# Mutations at the interface between an antibody Fv and RaiA

An arginine projects from a loop of the ribosome-associated translation inhibitor RaiA, and the starting antibody Fv surrounds it with aromatic rings and acidic side chains. All structures and effects described here are computed, and none rests on a binding measurement.

Target: MNIKITGKHLEISPEIKNFIEESLKHIEKFEHNVMDCEVIIELNGRRYKVEIDVDVKKHRFVSSDESYDLMTSIDKAIDKMKTQLKKFEEKKHDR

Starting Fv: VH: QVQLVQSGAEVKKPGSSVKVSCKASGGTFIYVYMHWVRQAPGQGLEWIGRIYPEDGETNYNQKFKGRATITADKSTSTAYMELSSLRSEDTAVYYCARDMVDLPTTLSYWGQGTLVTVSS VL: QIQLTQSPSSLSASVGDRVTITCSASSSVKAVYWYQQKPGKAPKAWIYYTSFLASGVPSRFSGSGSGTDYTLTISSLQPEDFATYYCQQDNNGLVTFGGGTKVEIK

This is the structural model for those sequences.
């Protein structure tokens, strides 16, 4: 899985890169065909908006979250993505 | 890189006030929180409050509301903490500490500390 | 205001021992942050967001927990780990620290 992290109006530290990469390792548990993952982080005032875009063959999944705590916004955006990918896998097995 | 340099040690009488300064260099001063934390001799860390220098917004530990005033001067990249009505229990090392733009909440940088001694 | 209770308040252990420090919050928090402080020095950020090591922190340190219960663990205690460790939380801009845990090496 290729992970691209882009910061808008902030520089992304190694700590945040490591946090995102470690947290995204669990996505491969749900979908082995994830090829590309883009994480966009935007700071507006004191609010951190995190958007995650995941490409799975012919399908694209997008999640986002926004709060005053970057780590929280990342965690919640990843959890929303995991939920989408889990539902996608379950539908593939239902017929 | 980021450095926080505090004013020197002070000896104060009960009932007086003290104002400790913290000059920041390296990196942003405006878009991060500056915190004040104290430590009495042999005791733990006690959070006093914080300021966001861009707009001057503050949050205080309820224990210090009414006695502590935290300010910032953007032109000199300096934060201040003033504690009034000093008592002997206020004898402590006072630290300034700062987070990072992309790692808020974590106090990544600390000043060297300022010893304030309150005695009669 | 959320109170953080650390346990134990102090401990003595031998080099190579596994050491565990707990931090309990009076109500649920999103994460805790850990600091190491050596005598006469300012604290250093040690673990951020519950489980992530600050730069330069040895891999023998780990953090875990959720809700109200959090831990810092040293898998194999070294002489340089003699210090006091503090947990911290932030609830809407209101910060509290735990009382600290002093780790002494026998």
């Amino acid at each position: 899985m290729n992970i691209k992290i882009t910061g808008k109006h902030l520089e992304i530290s190694p700590e945040i890169k490591n946090f995102i990469e470690e947290s995204l390792k669990h996505i491969e548990k749900f979908e082995h065909n994830v090829m590309d993952c883009e994480v966009i982080i935007e700071l507006n005032g004191r609010r951190y908006k995190v958007e995650i875009d995941v490409d799975v063959k012919k399908h694209r999944f997008v999640s986002s979250d926004e709060s005053y705590d970057l780590m929280t916004s990342i965690d919640k955006a990843i959890d929303k993505m995991k939920t989408q990918l889990k539902k996608f896998e379950e539908k593939k097995h239902d017929r | 890189q980021v450095q926080l340099v505090q004013s020197g040690a002070e000896v104060k009488k009960p009932g007086s006030s003290v104002k400790v300064s913290c000059k920041a260099s390296g990196g942003t001063f405006i878009y991060v929180y500056m915190h004040w934390v104290r430590q009495a001799p042999g005791q733990g860390l006690e959070w006093i409050g914080r300021i966001y220098p861009e707009d001057g917004e503050t949050n205080y530990n309820q224990k210090f509301k009414g006695r502590a005033t935290i300010t910032a001067d953007k032109s000199t990249s300096t934060a201040y903490m003033e504690l009034s009505s000093l008592r002997s229990e206020d004898t402590a090392v006072y630290y300034c500490a700062r987070d990072m733009v992309d790692l808020p909440t974590t106090l990544s940088y600390w000043g060297q500390g300022t010893l304030v001694t309150v005695s009669s | 205001q959320i109170q953080l209770t650390q346990s134990p308040s102090s401990l003595s252990a031998s080099v190579g021992d596994r050491v565990t420090i707990t931090c309990s919050a009076s109500s649920s928090v999103k994460a805790v942050y850990w600091y190491q402080q050596k005598p006469g020095k300012a604290p250093k950020a040690w673990i951020y967001y519950t489980s992530f090591l600050a730069s330069g922190v040895p891999s023998r340190f780990s953090g875990s927990g959720s809700g109200t219960d959090y831990t810092l663990t040293i898998s194999s205690l070294q002489p340089e780990d003699f210090a006091t460790y503090y947990c911290q939380q932030d609830n809407n801009g209101l910060v509290t620290f735990g009382g600290g845990t002093k780790v002494e090496i026998k």

Numbering runs sequentially along each chain, and binder residues are marked heavy or light. The arginine, target Arg46, lies against heavy Tyr33 and Tyr52 and forms salt bridges with heavy Asp55 and Glu57. CDR-H3 reaches target Ser13, Ile16, Tyr48, Leu70 and Met71, while the light chain covers a helical surface bearing target Glu15, Phe19, Glu22 and Asp75. Each round is compared with the parent, the best design up to that point.

## Heavy V101Q + light A54M

With heavy V101Q + light A54M installed, the Fv is predicted to be a better binder. In CDR-H3, heavy Gln101 keeps the valine's backbone hydrogen bond to target Tyr48 and extends to target Leu43. In CDR-L2, light Met54 rests against target Glu15, where alanine had no stable contact, and neighbouring light Ser55 gains hydrogen bonds to that glutamate. Both longer side chains plausibly fill unused space, though their contributions cannot be separated. This design becomes the parent.

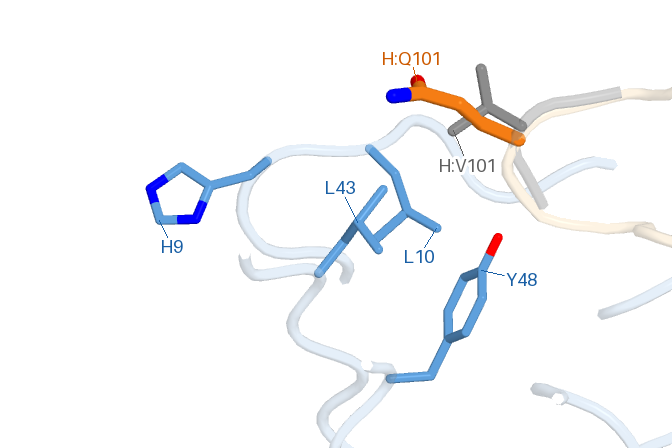
Heavy V101Q beside target Leu10, Leu43 and Tyr48, with the old side chain gray, the new one orange and target residues blue. Each close-up shows one of several predicted models, with close polar atoms joined by dashes; the text counts only contacts that most of the models share.

## Heavy T105S + light F52Y + light N91Y

After heavy T105S + light F52Y + light N91Y, predicted affinity is about the same. Light Tyr52 lies against target Phe19 and Glu22 as the phenylalanine did, suggesting that the shared ring is what this helix accommodates. Heavy 105 and light 91 make no lasting target contact before or after. The parent is retained.

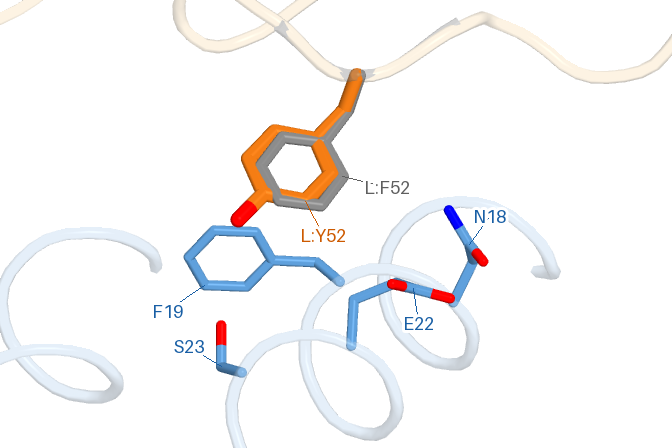
Light F52Y near target Asn18, Phe19, Glu22 and Ser23.

## Heavy Y52F + light F52R + light S55G

Heavy Y52F + light F52R + light S55G appears to hurt modelled binding. Heavy Phe52 still meets target Arg46, and light Arg52 stays on target Phe19 while adding a salt bridge to Glu22. Light Gly55, however, keeps only the backbone hydrogen bond to target Glu15, and heavy Asp102 loses touch with target Leu10. The new charge pair may not compensate for the missing ring and hydroxyls. The mutations are dropped.

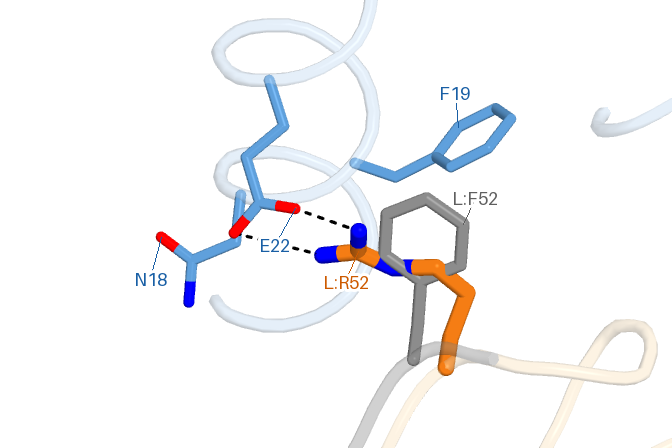
Light F52R with target Asn18, Phe19 and Glu22.

## Light K30S + Y49I

Binding after light K30S + Y49I is predicted to be weaker. In CDR-L1, light Lys30 forms a salt bridge with target Asp69 and a hydrogen bond to Thr72, and serine makes neither. Light Ile49 preserves the tyrosine's contacts with target Phe19 and Met71 but cannot hydrogen-bond to Asp75. Light Tyr48 also comes away from target Met71. Lost polar pairing on this acidic patch is a likely cause, and the parent stands.

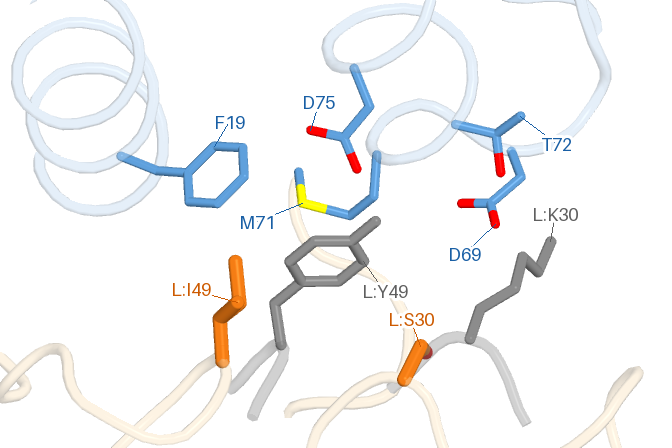
Light K30S + Y49I among target Phe19, Asp69, Met71, Thr72 and Asp75.

## Heavy Y52T + heavy E57P + light Y49F + light M54E

Against RaiA, heavy Y52T + heavy E57P + light Y49F + light M54E is computed to be strongly unfavorable. The variant cannot be placed reliably, so any explanation rests on the parent. The heavy mutations remove a ring and a salt bridge from target Arg46, light Phe49 lacks the hydroxyl that meets target Asp75, and light Glu54 would put a like charge beside target Glu15. Any of these could contribute, and none is kept.

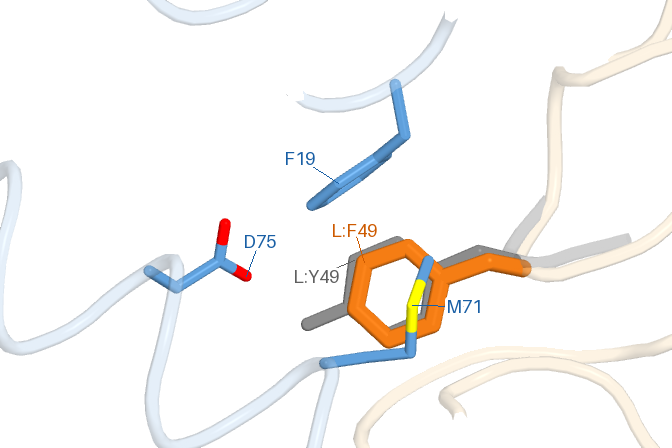
Light Y49F laid onto the parent's pose, with target Phe19, Met71 and Asp75.

## Heavy Y52D + Q101I + D102G

Carrying heavy Y52D + Q101I + D102G, the Fv is expected to be a poorer binder. The parent's heavy Asp102 hydrogen-bonds to the side chain and backbone of target Ser13 and nestles among Leu10, Ile12 and Ile16. Glycine gives this up and takes over the backbone bond to target Tyr48, while heavy Ile101 meets target Leu10 instead of Leu43. Heavy Asp52 only grazes target Arg46, which also loses its polar links to heavy Tyr33 and Glu57. Both patches seem to loosen, and the parent remains.

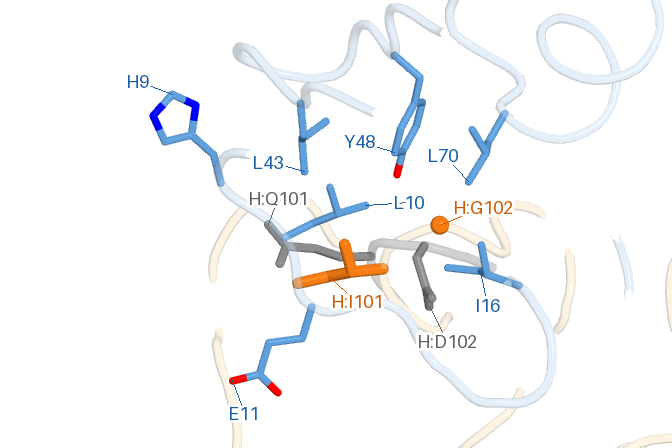
Heavy Q101I + D102G with target Leu10, Ile16, Leu43 and Tyr48.

## Heavy Q101P + light M54L

Heavy Q101P + light M54L leaves computed affinity roughly unchanged. Heavy Pro101 retains the backbone bond to target Tyr48 but leaves Leu43, and light Leu54 merely brushes target Glu15. Heavy Asp102 trades contact with target Ile12 and Ile16 for a backbone bond to Ser13, and light Ser55 loses its backbone bond to target Glu15. The contacts do not clearly explain why these losses cost so little. The parent is unchanged.

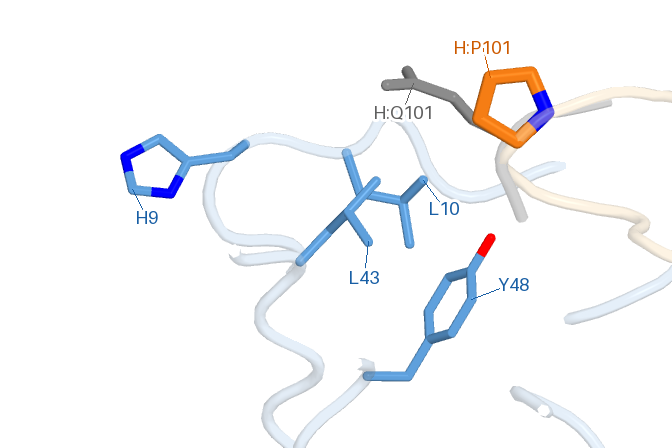
Heavy Q101P near target His9, Leu10, Leu43 and Tyr48.

## Heavy D102L + light F52Y + light N91Y + light N92D

Heavy D102L + light F52Y + light N91Y + light N92D appears to help predicted binding. Heavy Leu102 leaves target Ser13 for the hydrophobic cluster of Ile16, Phe19, Leu70 and Met71, a natural setting for leucine. The pose shifts, bringing heavy Thr28 to target Glu11 and heavy Tyr31 to target His9, while heavy Gln101 leaves target Leu43 and light Tyr48 loses its hydrogen bond to target Glu15.

Light Tyr52 touches target Phe19 but not Glu22, and light 91 and 92 in CDR-L3 have no persistent contact. Burial of the leucine is a plausible, though unisolated, source of the gain. This design becomes the parent.

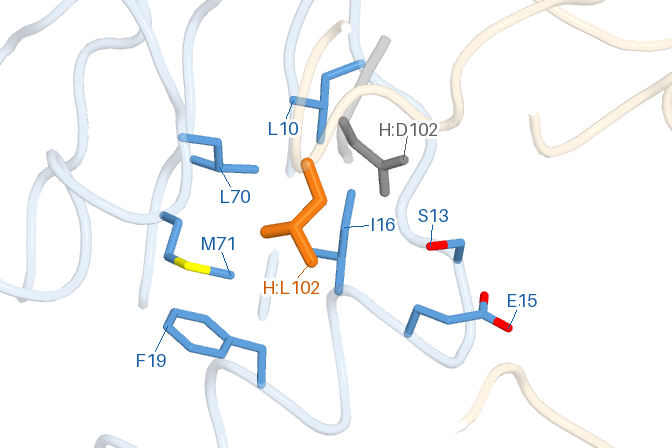
Heavy D102L with target Ser13, Ile16, Phe19, Leu70 and Met71.

## Heavy E54D + L102D

Following heavy E54D + L102D, modelled binding is weaker. Heavy Asp102 resumes its hydrogen bonds to target Ser13, and the pose shifts, restoring heavy Gln101 to target Leu43 but breaking the CDR-H1 contacts with target His9 and Glu11. The shorter heavy Asp54 loses a marginal contact with target Gly45. Leaving the hydrophobic cluster may be costly in this background, but the CDR-H2 mutation could also be responsible. The parent keeps its leucine.

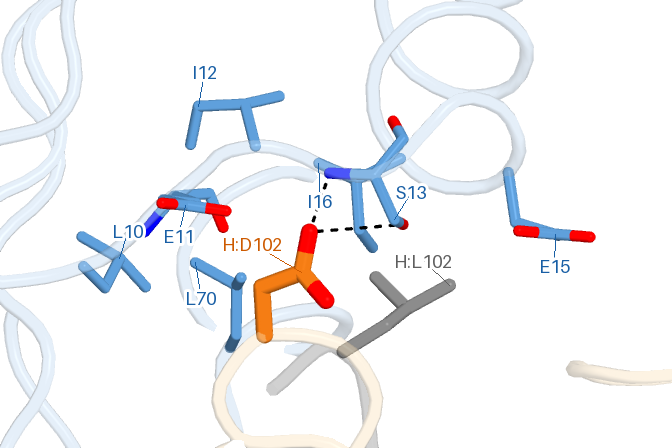
Heavy L102D beside target Leu10, Ile12, Ser13 and Ile16.

## Heavy G27L + heavy L102I + light Y52K

For this target, heavy G27L + heavy L102I + light Y52K is predicted to be highly unfavorable. No dependable pose emerges. Heavy Gly27 sits at the edge of target Glu11, where leucine might crowd the loop. Beta-branched heavy Ile102 might fit the hydrophobic cluster poorly, and light Lys52 removes the ring from target Phe19. These remain conjectures, and the set is discarded.

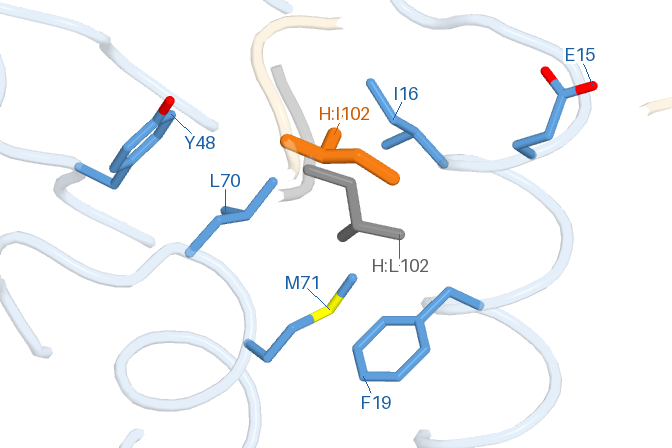
Heavy L102I among target Ile16, Phe19, Leu70 and Met71.

## Heavy Y52D + M100R + Q101V + L102D

With heavy Y52D + M100R + Q101V + L102D in place, the Fv is predicted to bind far less well. Heavy Asp52 and Arg100 replace packing with salt bridges, to target Arg46 and Glu15 respectively. Heavy Val101 exchanges the glutamine's bonds to the target backbone at His9 and Glu11 for a backbone bond to Tyr48. Heavy Asp102 leaves the hydrophobic cluster and touches target Ser13 without hydrogen bonding, and the shifted pose loses CDR-H1 contacts. Charge pairs, which are costly to desolvate, seem a poor substitute for what is removed. The parent stands.

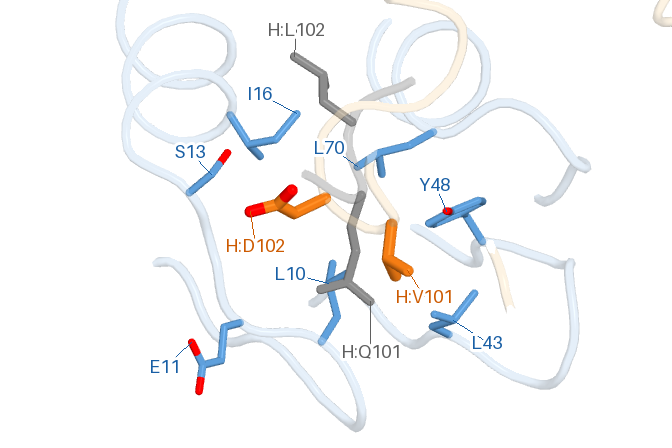
Heavy Q101V + L102D with target Leu10, Glu11, Ser13 and Tyr48.

## Heavy Y52H + light Y49F + light Y52E

On introducing heavy Y52H + light Y49F + light Y52E, computed affinity falls sharply. The variant's placement is uncertain. In the parent, heavy Tyr52 hydrogen-bonds to the backbone of target Gly45 and lies along Arg46, a reach histidine may lack. Light Glu52 would replace the ring on target Phe19 with an acid near Glu22. Light Tyr49 only packs against target Met71 here, so the cost of losing its hydroxyl is unclear. Nothing is carried forward.

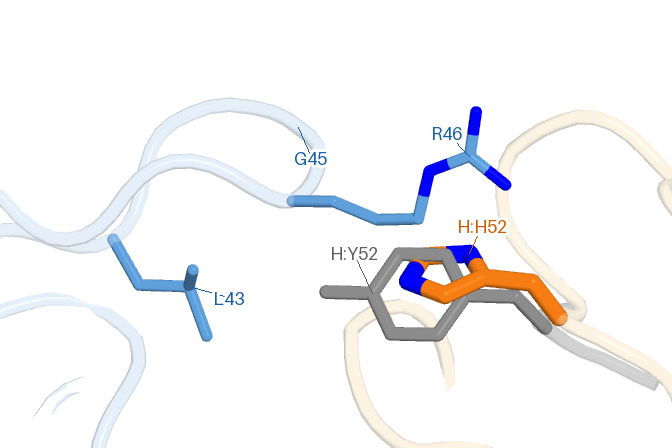
Heavy Y52H laid onto the parent's pose, with target Leu43, Gly45 and Arg46.

## Heavy Y33E + heavy Y52E + light S55W

Heavy Y33E + heavy Y52E + light S55W appears to damage predicted binding severely. Again there is no trustworthy pose. Glutamates complement the charge of target Arg46, but they replace the close packing of heavy Tyr52 and the glancing contact of heavy Tyr33, and may repel the binder's nearby acids. Tryptophan may also be too bulky where light Ser55 makes a backbone bond to target Glu15. The parent is retained.

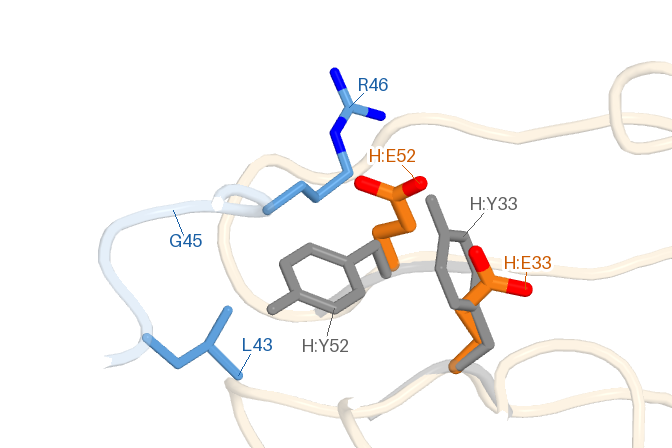
Heavy Y33E + Y52E laid onto the parent's pose, near target Gly45 and Arg46.

## Heavy Y31K + Y52R + D55E + R98Y

Binding after heavy Y31K + Y52R + D55E + R98Y is expected to be much weaker. Only the parent's contacts can be read with confidence. There, heavy Tyr31 rests on target His9 and Leu43, and heavy Arg98 pairs with target Glu11. The mutations remove that ring and that charge. Heavy Arg52 would also face target Arg46 with a like charge, while heavy Glu55 lengthens an existing salt-bridge partner. Several faults may combine, and the set is dropped.

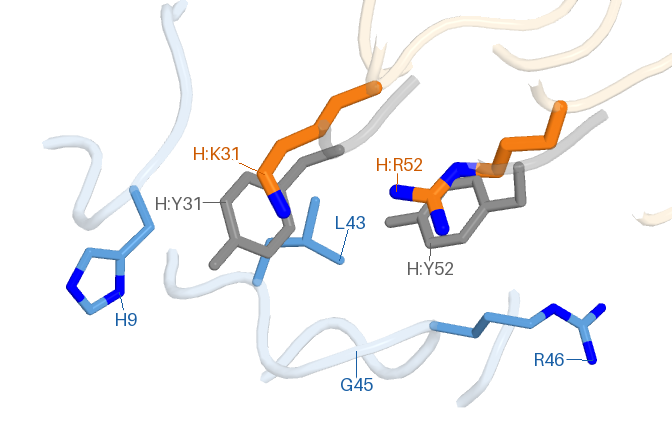
Heavy Y31K + Y52R with target His9, Leu43, Gly45 and Arg46.

## Heavy M34I + D99N + L102D

Toward RaiA, heavy M34I + D99N + L102D is computed to be favorable. Heavy Asp102 trades the leucine's hydrophobic seat for hydrogen bonds to target Ser13, keeping contact with Ile16. As the pose shifts, heavy Gln101 regains target Leu43, heavy Pro104 meets target Tyr48, and light Tyr48 bonds to the backbone of target Glu15. The CDR-H1 contacts with target His9 and Glu11 are lost.

The same reversion accompanied poorer outcomes earlier, so its companions probably matter. Heavy 34 and 99 have no stable target contact before or after. They may influence loop conformation, but the contacts do not explain the gain. These mutations are kept.

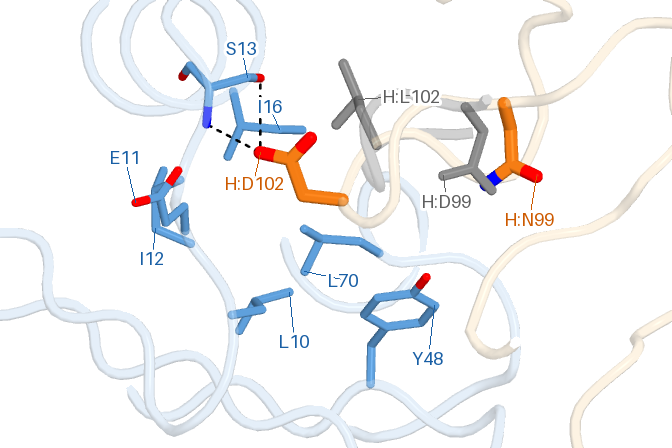
Heavy D99N + L102D near target Ser13, Ile16, Tyr48 and Leu70.

## The resulting design and the preferences of RaiA

The best design carries heavy M34I + D99N + V101Q and light F52Y + A54M + N91Y + N92D. It is predicted to bind far better than the starting Fv, with a confidently modelled interface.

Final Fv: VH: QVQLVQSGAEVKKPGSSVKVSCKASGGTFIYVYIHWVRQAPGQGLEWIGRIYPEDGETNYNQKFKGRATITADKSTSTAYMELSSLRSEDTAVYYCARNMQDLPTTLSYWGQGTLVTVSS VL: QIQLTQSPSSLSASVGDRVTITCSASSSVKAVYWYQQKPGKAPKAWIYYTSYLMSGVPSRFSGSGSGTDYTLTISSLQPEDFATYYCQQDYDGLVTFGGGTKVEIK

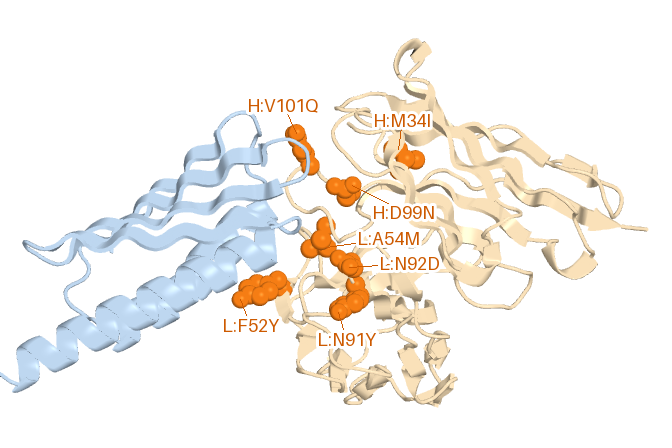
The whole final complex, with the target pale blue, the binder pale orange and side chains that differ from the start as orange spheres.

The predictions favor a mixed aromatic and acidic enclosure for target Arg46, made of heavy Tyr33, Tyr52, Asp55 and Glu57. Every round replacing heavy Tyr52 fares worse, although it never changes alone. In CDR-H3, they favor a backbone bond from heavy 101 to target Tyr48, with glutamine also reaching Leu10 and Leu43, and nonpolar heavy Leu103 and Pro104 against target Met71 and Tyr48. Heavy 102 can be aspartate at target Ser13 or leucine in the hydrophobic cluster, depending on the surrounding sequence.

On the light chain, the favored residues are Tyr48 and Tyr49 over target Met71, the latter also bonding to Asp75, and phenylalanine or tyrosine at 52 against target Phe19. Light Met54 and Ser55 suit target Glu15. The models disfavor combinations that exchange interface rings for charged side chains, even when a salt bridge results, or that strip hydroxyls from light Tyr49 and Ser55. Because every round combines mutations, these preferences for single positions remain inferences.